Successive swaps in a 66-residue minibinder against a viral tail protein

The target was a tail protein from a viral metagenome, possibly one domain of it, with the sequence: MSDWTDTAKRLAAHPRFAWLDGMAVAVGSSSVRLSSVSATAFNRDGLDAPEYPCLTDWATVGVLLGMLHDAAPGMCFDEPDPHAYRCRAGMGSIAFTGVGRWPGTAVALVLLRVWGDAG
The starting minibinder had the sequence: MIIEEGDYLVKIEPVEEDGRTRPEVDHFKRDPDGRYRMLFRIRLPSEEDALAVARGFLRVAKRLRR
All structures and binding effects described here were computed, not measured, and any of them could be wrong.

The first round made the double swap R22Y/R59W. Arg22, on the binder's third strand, formed a salt bridge with the target's Glu79. Arg59, on the binder's helix, held the target's Asp21 through a salt bridge and a hydrogen bond to its backbone. Binding to the target after R22Y/R59W was predicted to be reduced, tentatively. Tyr22 had no steady target contact, and Trp59 only rested against Asp21. The likely reason is lost charge pairing, since neither new side chain is positively charged, but the pair does not show which loss mattered more.

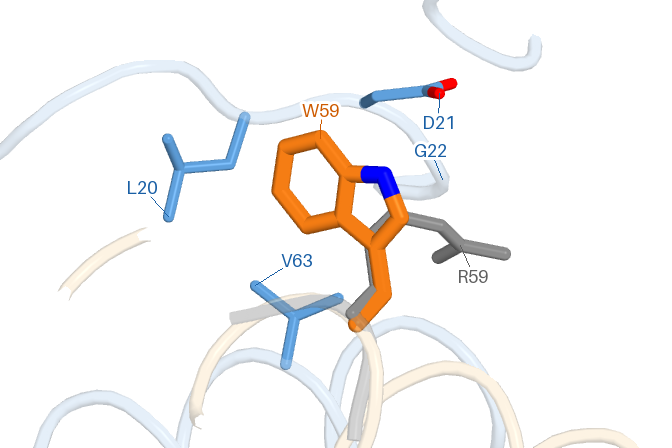
R59W, with the old side chain in gray, the new one in orange and target residues Leu20, Asp21, Gly22 and Val63 in blue. In every panel, a dashed line is a polar contact in that particular model; some don't hold up in repeat predictions, and the text doesn't count them.

The second round returned to the starting design and tried R59K alone, at the same helix position facing Asp21. The swap was not predicted to alter the binder's affinity for the target. Lys59 kept the salt bridge, the hydrogen bond to the backbone of Asp21 and the close contact, although Arg63 nearby lost its own salt bridge with Asp21. Lysine probably served because it carries the same positive charge.

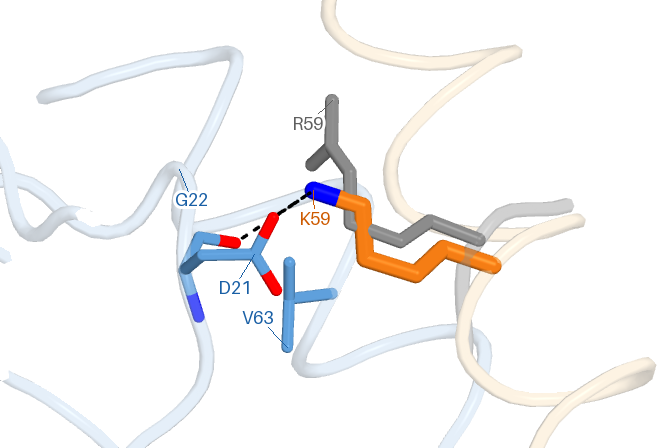
R59K beside target residues Asp21, Gly22 and Val63.

Round three paired R41I, on the fourth strand, with L64E, near the end of the helix. Arg41 had only slight contact with the target's Phe77 and Asp78, while Leu64 lay against the target's Asp70. With R41I/L64E, predicted binding came out about equal to the running best, still the starting design. Ile41 made slight contact with Phe77, and Glu64 placed a negative charge near that of Asp70. Such like charges would be expected to repel, so the contacts do not explain why no penalty appeared.

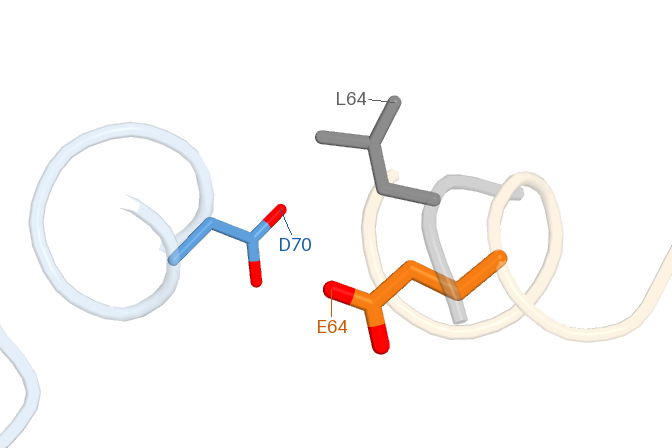
L64E near target residue Asp70.

The fourth round tested G56A on the helix, where Gly56 had only slight contact with the target's Ala59, Gly62 and Val63. Under G56A, predicted affinity for the target held steady. Ala56 touched all three residues more fully, but the neighbouring Phe57 lost its backbone-to-backbone hydrogen bond with Gly62. The small nonpolar gain may have been offset by that loss.

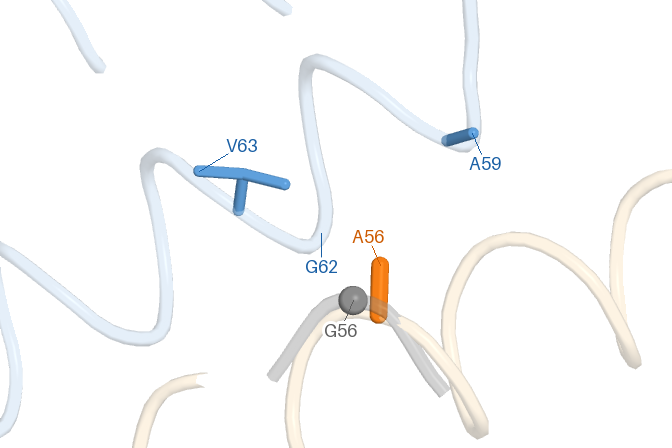
G56A against target residues Ala59, Gly62 and Val63.

Round five combined two helix swaps, F57L/R63N. Phe57 lay against the target's Leu65, Gly66 and His69 and shared the backbone hydrogen bond with Gly62; Arg63 formed a salt bridge with Asp21. Binding to the target after F57L/R63N was predicted to be reduced, tentatively. Leu57 touched only Gly62 and Leu65, and Asn63 sat against Leu20. A smaller side chain at 57 and a lost charge at 63 could each have contributed, and the round cannot separate them.

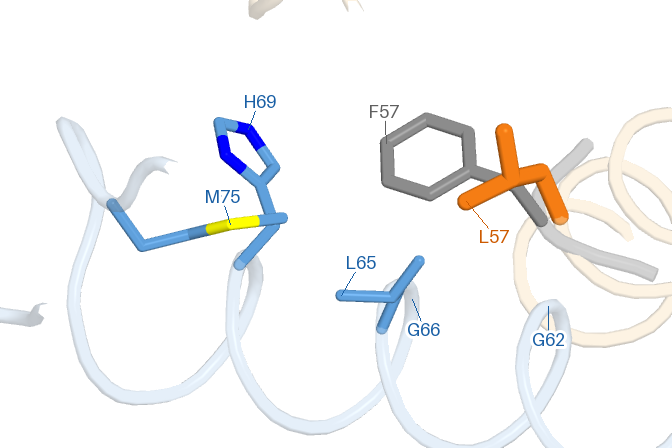
F57L among target residues Gly62, Leu65, Gly66, His69 and Met75.

The sixth round made the single swap F40I on the fourth strand, where Phe40 lay against the target's Leu65 and Met75. The change was predicted to increase the binder's affinity for the target, and F40I was carried forward. Ile40 kept Leu65 and exchanged Met75 for Phe77, while Leu39 and Arg41 on either side gained backbone-to-backbone hydrogen bonds with Phe77. The smaller side chain may have let the strand sit closer to the target's, although Arg63 lost its salt bridge with Asp21.

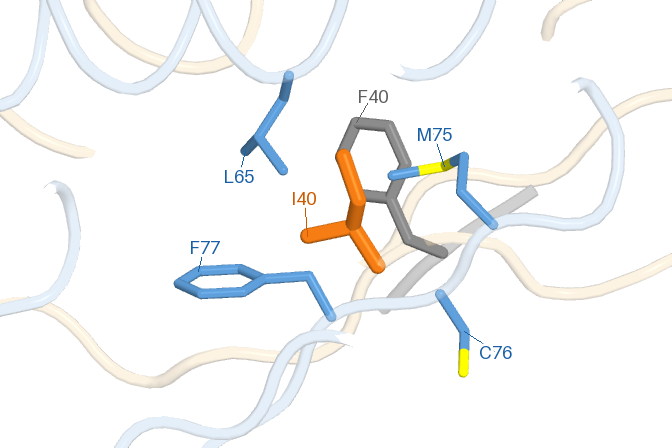
F40I near target residues Leu65, Met75, Cys76 and Phe77.

Round seven, now built on F40I, tried I42W/G56Q. Ile42, on the same strand, touched the target's Trp58, Phe77 and Asp78; Gly56 still had only slight contact with Ala59, Gly62 and Val63. With I42W/G56Q, predicted binding came out weaker than for the running best. Trp42 reached many residues, among them Trp58, Val61, Phe77 and Tyr85, and Gln56 lay against the same three as before, but Phe57 lost its backbone hydrogen bond with Gly62. More contact did not mean better predicted binding; two much larger side chains may simply have been hard to fit.

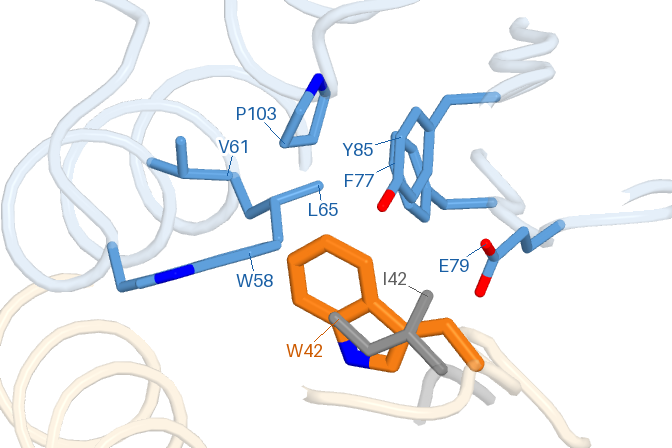
I42W among target residues Trp58, Val61, Leu65, Phe77, Glu79, Tyr85 and Pro103.

The eighth round changed two adjacent helix residues, G56D/F57R. Gly56 made its slight contacts as before, and Phe57 lay against Leu65, Gly66 and His69 with its backbone bonded to Gly62. Under G56D/F57R, predicted affinity for the target went down sharply. The model no longer placed the binder reliably, so there were no new contacts to interpret. Putting two charged side chains against a largely nonpolar patch is a plausible cause, with the share of each unknown.

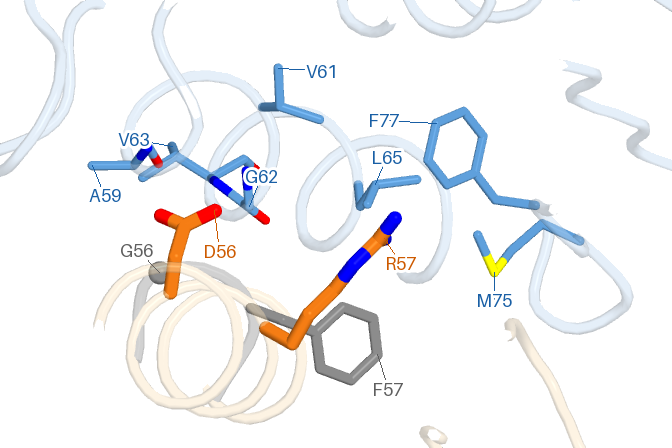
G56D and F57R laid onto the earlier design's pose, with target residues Ala59, Val61, Gly62, Val63, Leu65, Met75 and Phe77.

Round nine tested Y8F/I42Q. Tyr8, on the second strand, lay against the target's His69 and hydrogen-bonded to it; Ile42 touched Trp58, Phe77 and Asp78. Binding to the target after Y8F/I42Q was predicted to be unchanged, tentatively. Phe8 kept the contact with His69 but, having no hydroxyl, not the hydrogen bond. Gln42 touched Trp58, Phe77 and Tyr85 and hydrogen-bonded to Glu79. One polar contact was lost and another gained, which may be why the pair balanced.

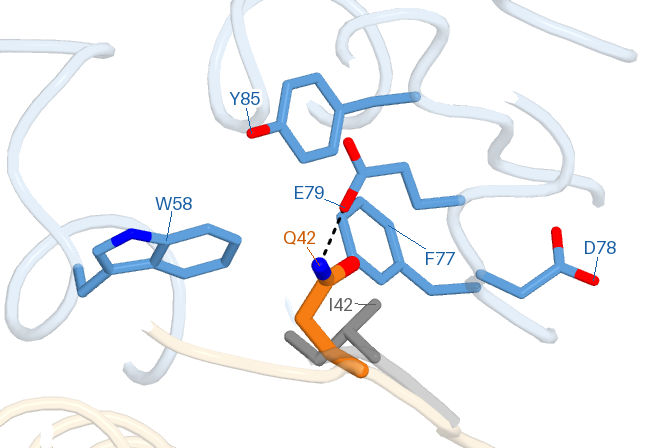
I42Q near target residues Trp58, Phe77, Asp78, Glu79 and Tyr85.

The tenth round made V53L on the helix, where Val53 lay against Trp58. The swap was not predicted to alter the binder's affinity for the target. Leu53 reached Val61 and Gly62 as well as Trp58, but Ile42 gave up its own contact with Trp58. The extra nonpolar reach may have been cancelled by that shift.

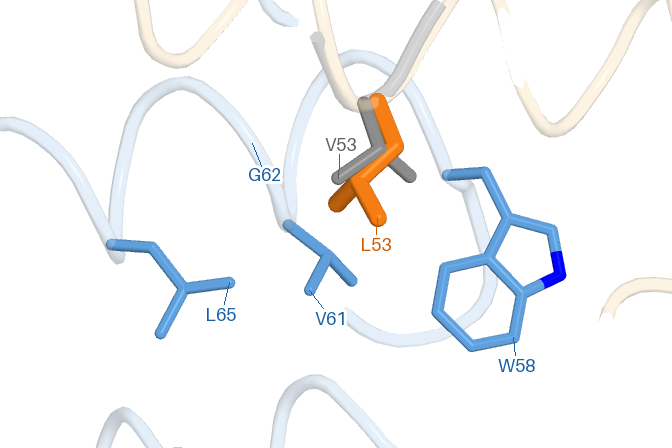
V53L near target residues Trp58, Val61, Gly62 and Leu65.

Round eleven joined two swaps seen earlier, Y8F/R59K. Tyr8 again held His69, and Arg59 held Asp21 by its salt bridge and hydrogen bond. With Y8F/R59K, predicted binding came out about equal to the running best. Phe8 kept only the packing against His69, while Lys59 kept both links to Asp21. The retained positive charge at 59 fits the steady result.

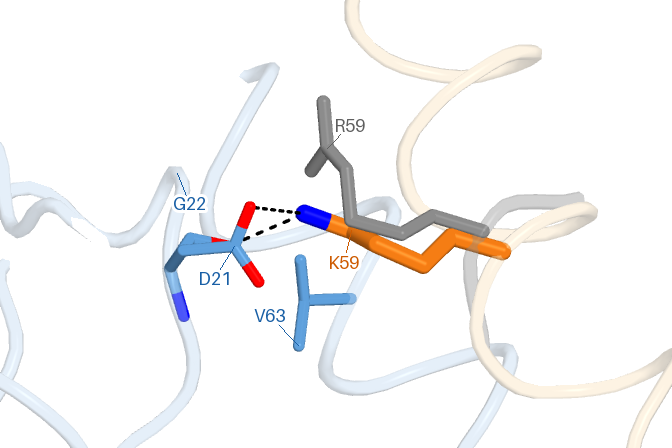
R59K, in the F40I design, beside target residues Asp21, Gly22 and Val63.

The twelfth round set Y8F beside F57H. Tyr8 and Phe57 had the contacts already described, with His69 and with Leu65, Gly66 and His69 respectively. Under Y8F/F57H, predicted affinity for the target went down by a large margin. Phe8 still lay against His69, and His57 kept the backbone hydrogen bond with Gly62 but otherwise touched only Gly66. Y8F had been part of two pairs that changed little, so suspicion falls on F57H, whose smaller, more polar ring lost the contact with Leu65.

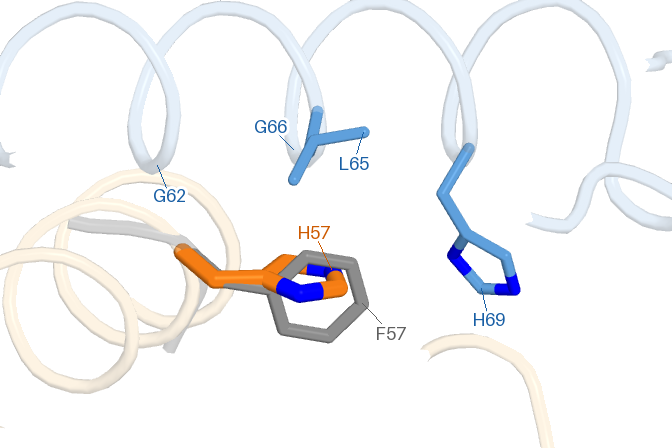
F57H among target residues Gly62, Leu65, Gly66 and His69.

Round thirteen tried L64F near the helix end, where Leu64 lay against Asp70. Binding to the target after L64F was predicted to be unchanged, tentatively. Phe64 also touched Asp70 and nothing more. A larger nonpolar ring probably has little to gain from a charged neighbour.

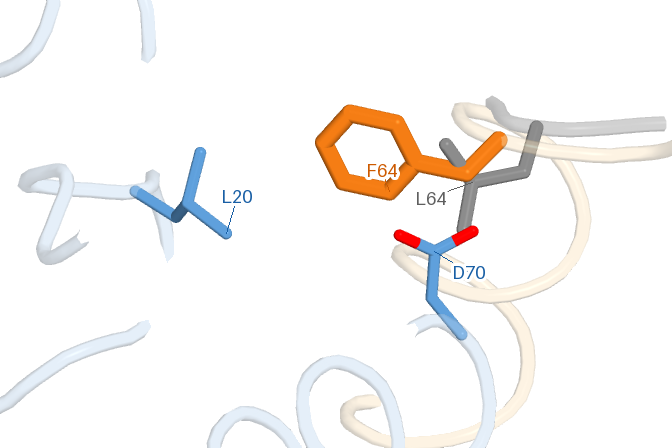
L64F near target residues Leu20 and Asp70.

The fourteenth round changed two residues of the fourth strand, I40L/L44D. Ile40 touched Leu65 and Phe77, and Leu44 lay against Trp58. The pair was predicted to decrease the binder's affinity for the target. Leu40 kept both of its contacts, whereas Asp44 had no steady one. A charged side chain suits the aromatic face of Trp58 poorly, which makes L44D the likelier cause, though neither swap was tested alone.

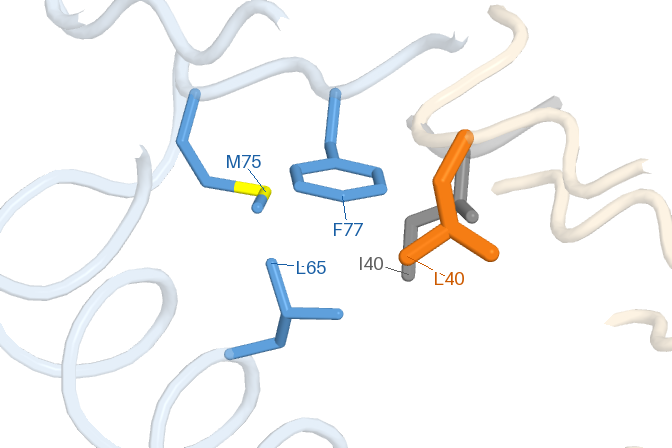
I40L near target residues Leu65, Met75 and Phe77.

Round fifteen paired I40M with R63Q on the helix. Ile40 touched Leu65 and Phe77; Arg63, without its salt bridge since F40I, had only slight contact with Leu20. With I40M/R63Q, predicted binding came out weaker than for the running best. Met40 kept Leu65 but lost Phe77, and Gln63 had slight contact with Leu20 and Asp21. The lost contact at 40 or the missing positive charge at 63 might be responsible.

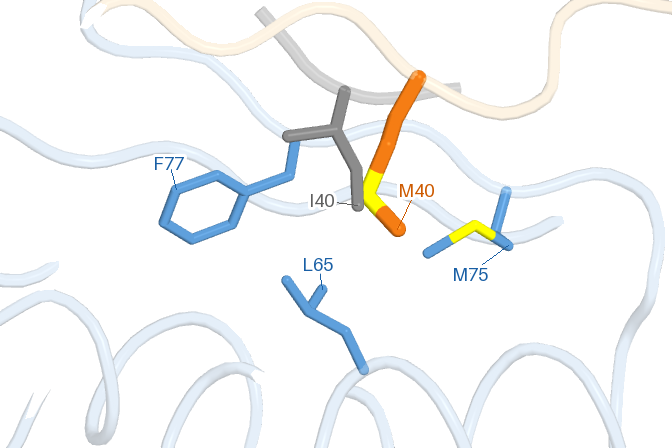
I40M near target residues Leu65, Met75 and Phe77.

The sixteenth round combined V53F/G56A, one helix turn apart. Val53 touched Trp58, and Gly56 had slight contact with Ala59, Gly62 and Val63. Under V53F/G56A, predicted affinity for the target went up, and both swaps were carried forward. Phe53 lay against Trp58, Val61, Gly62, Leu65 and Phe77, and Ala56 against Ala59 and Gly62. The broad aromatic ring probably helped by covering more nonpolar surface; G56A alone had changed little in the starting design, but the pair was not separated here.

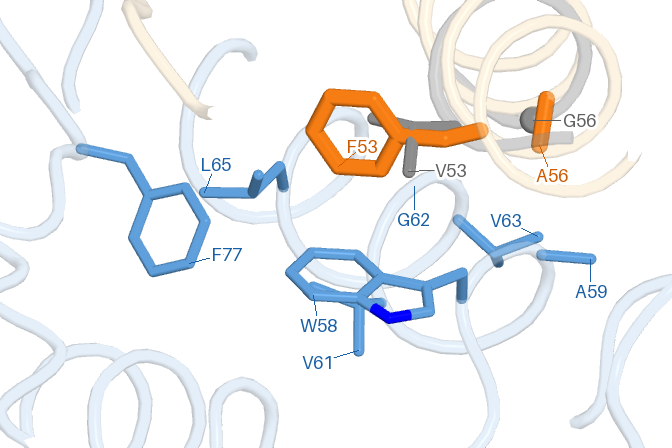
V53F and G56A among target residues Trp58, Ala59, Val61, Gly62, Val63, Leu65 and Phe77.

Round seventeen, built on that design, tested L44F, with Leu44 lying against Trp58. Binding to the target after L44F was predicted to be reduced, tentatively. Phe44 still touched Trp58, but the adjacent Pro45 lost its contact there. The bulkier ring may have crowded its neighbour.

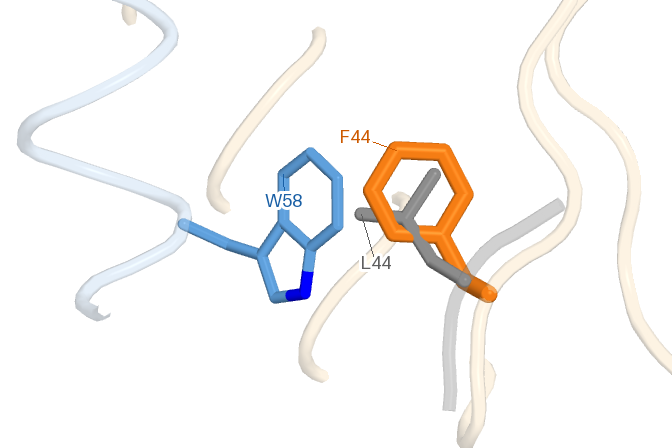
L44F against target residue Trp58.

The eighteenth round made A61K/R65S. Ala61, on the helix, had slight contact with the target's Gly66 and His69, and Arg65, just beyond the helix, with Asp70. The pair was not predicted to alter the binder's affinity for the target. Lys61 lay against Gly66 and His69 and hydrogen-bonded to His69, while Ser65 had no steady contact. The gain at 61 may have been offset by the lost charge near Asp70.

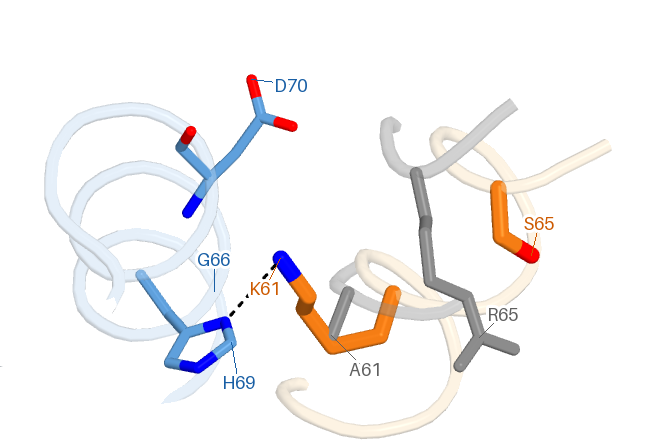
A61K and R65S near target residues Gly66, His69 and Asp70.

Round nineteen brought I42Q back, this time with A61I. Ile42 now touched Trp58, Phe77, Asp78, Glu79 and Tyr85; Ala61 still had slight contact with Gly66 and His69. With I42Q/A61I, predicted binding came out stronger than for the running best, and both swaps were kept. Gln42 held Trp58, Phe77 and Tyr85 and hydrogen-bonded to Glu79, while Ile61 lay against Gly66 and His69. Added nonpolar contact at 61 and a polar partner for Glu79 may both have helped, but their shares are unknown.

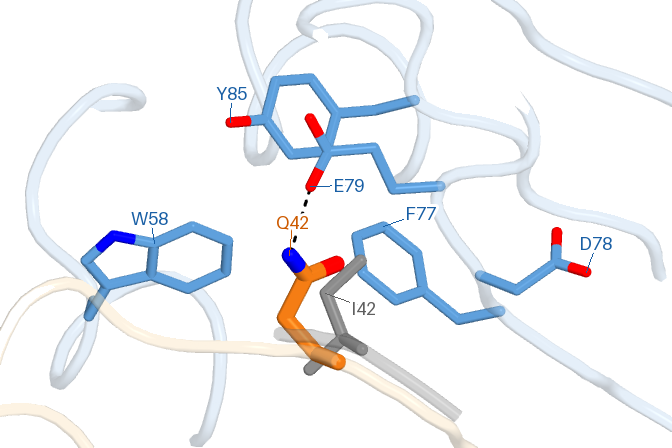
I42Q, in the later design, near target residues Trp58, Phe77, Asp78, Glu79 and Tyr85.

The best design overall was this last one, predicted to bind far better than the start and carrying F40I, I42Q, V53F, G56A and A61I: MIIEEGDYLVKIEPVEEDGRTRPEVDHFKRDPDGRYRMLIRQRLPSEEDALAFARAFLRVIKRLRR

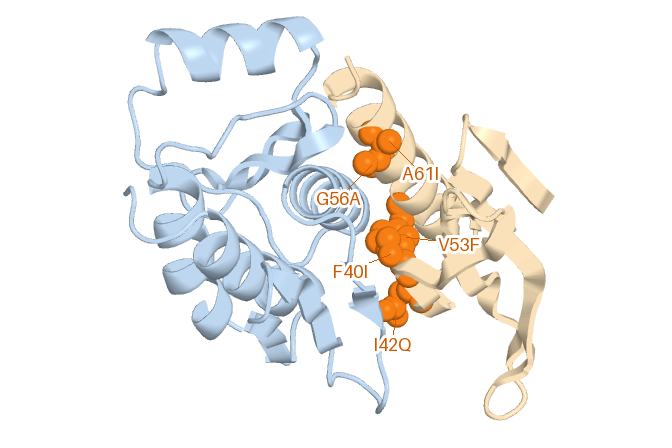
The whole final complex, with the target in pale blue, the binder in pale orange and the side chains that differ from the start as orange spheres.

Taken together, the predictions favor a binder that covers the target's nonpolar surface with its helix and fourth strand and holds Asp21 with positive charge. On the helix, position 57 wants phenylalanine: every pair that replaced it fared worse, two of them severely. Position 53 appears to suit a large aromatic ring, and 56 something small, such as alanine or glycine. Position 61 accepts isoleucine, though its benefit was never isolated. On the strand, isoleucine is favored at 40 over phenylalanine, and leucine at 44 over phenylalanine and probably aspartate. Glutamine serves at 42, where it can pair with Glu79, while tryptophan appeared only in a weaker pair. Position 59 needs a positive charge, arginine or lysine, and keeping arginine at 63 seems prudent. Position 8 tolerates phenylalanine for tyrosine, and 64 tolerates several side chains. What the predictions advise against is charge in the nonpolar centre, and bulk added for the sake of contact alone.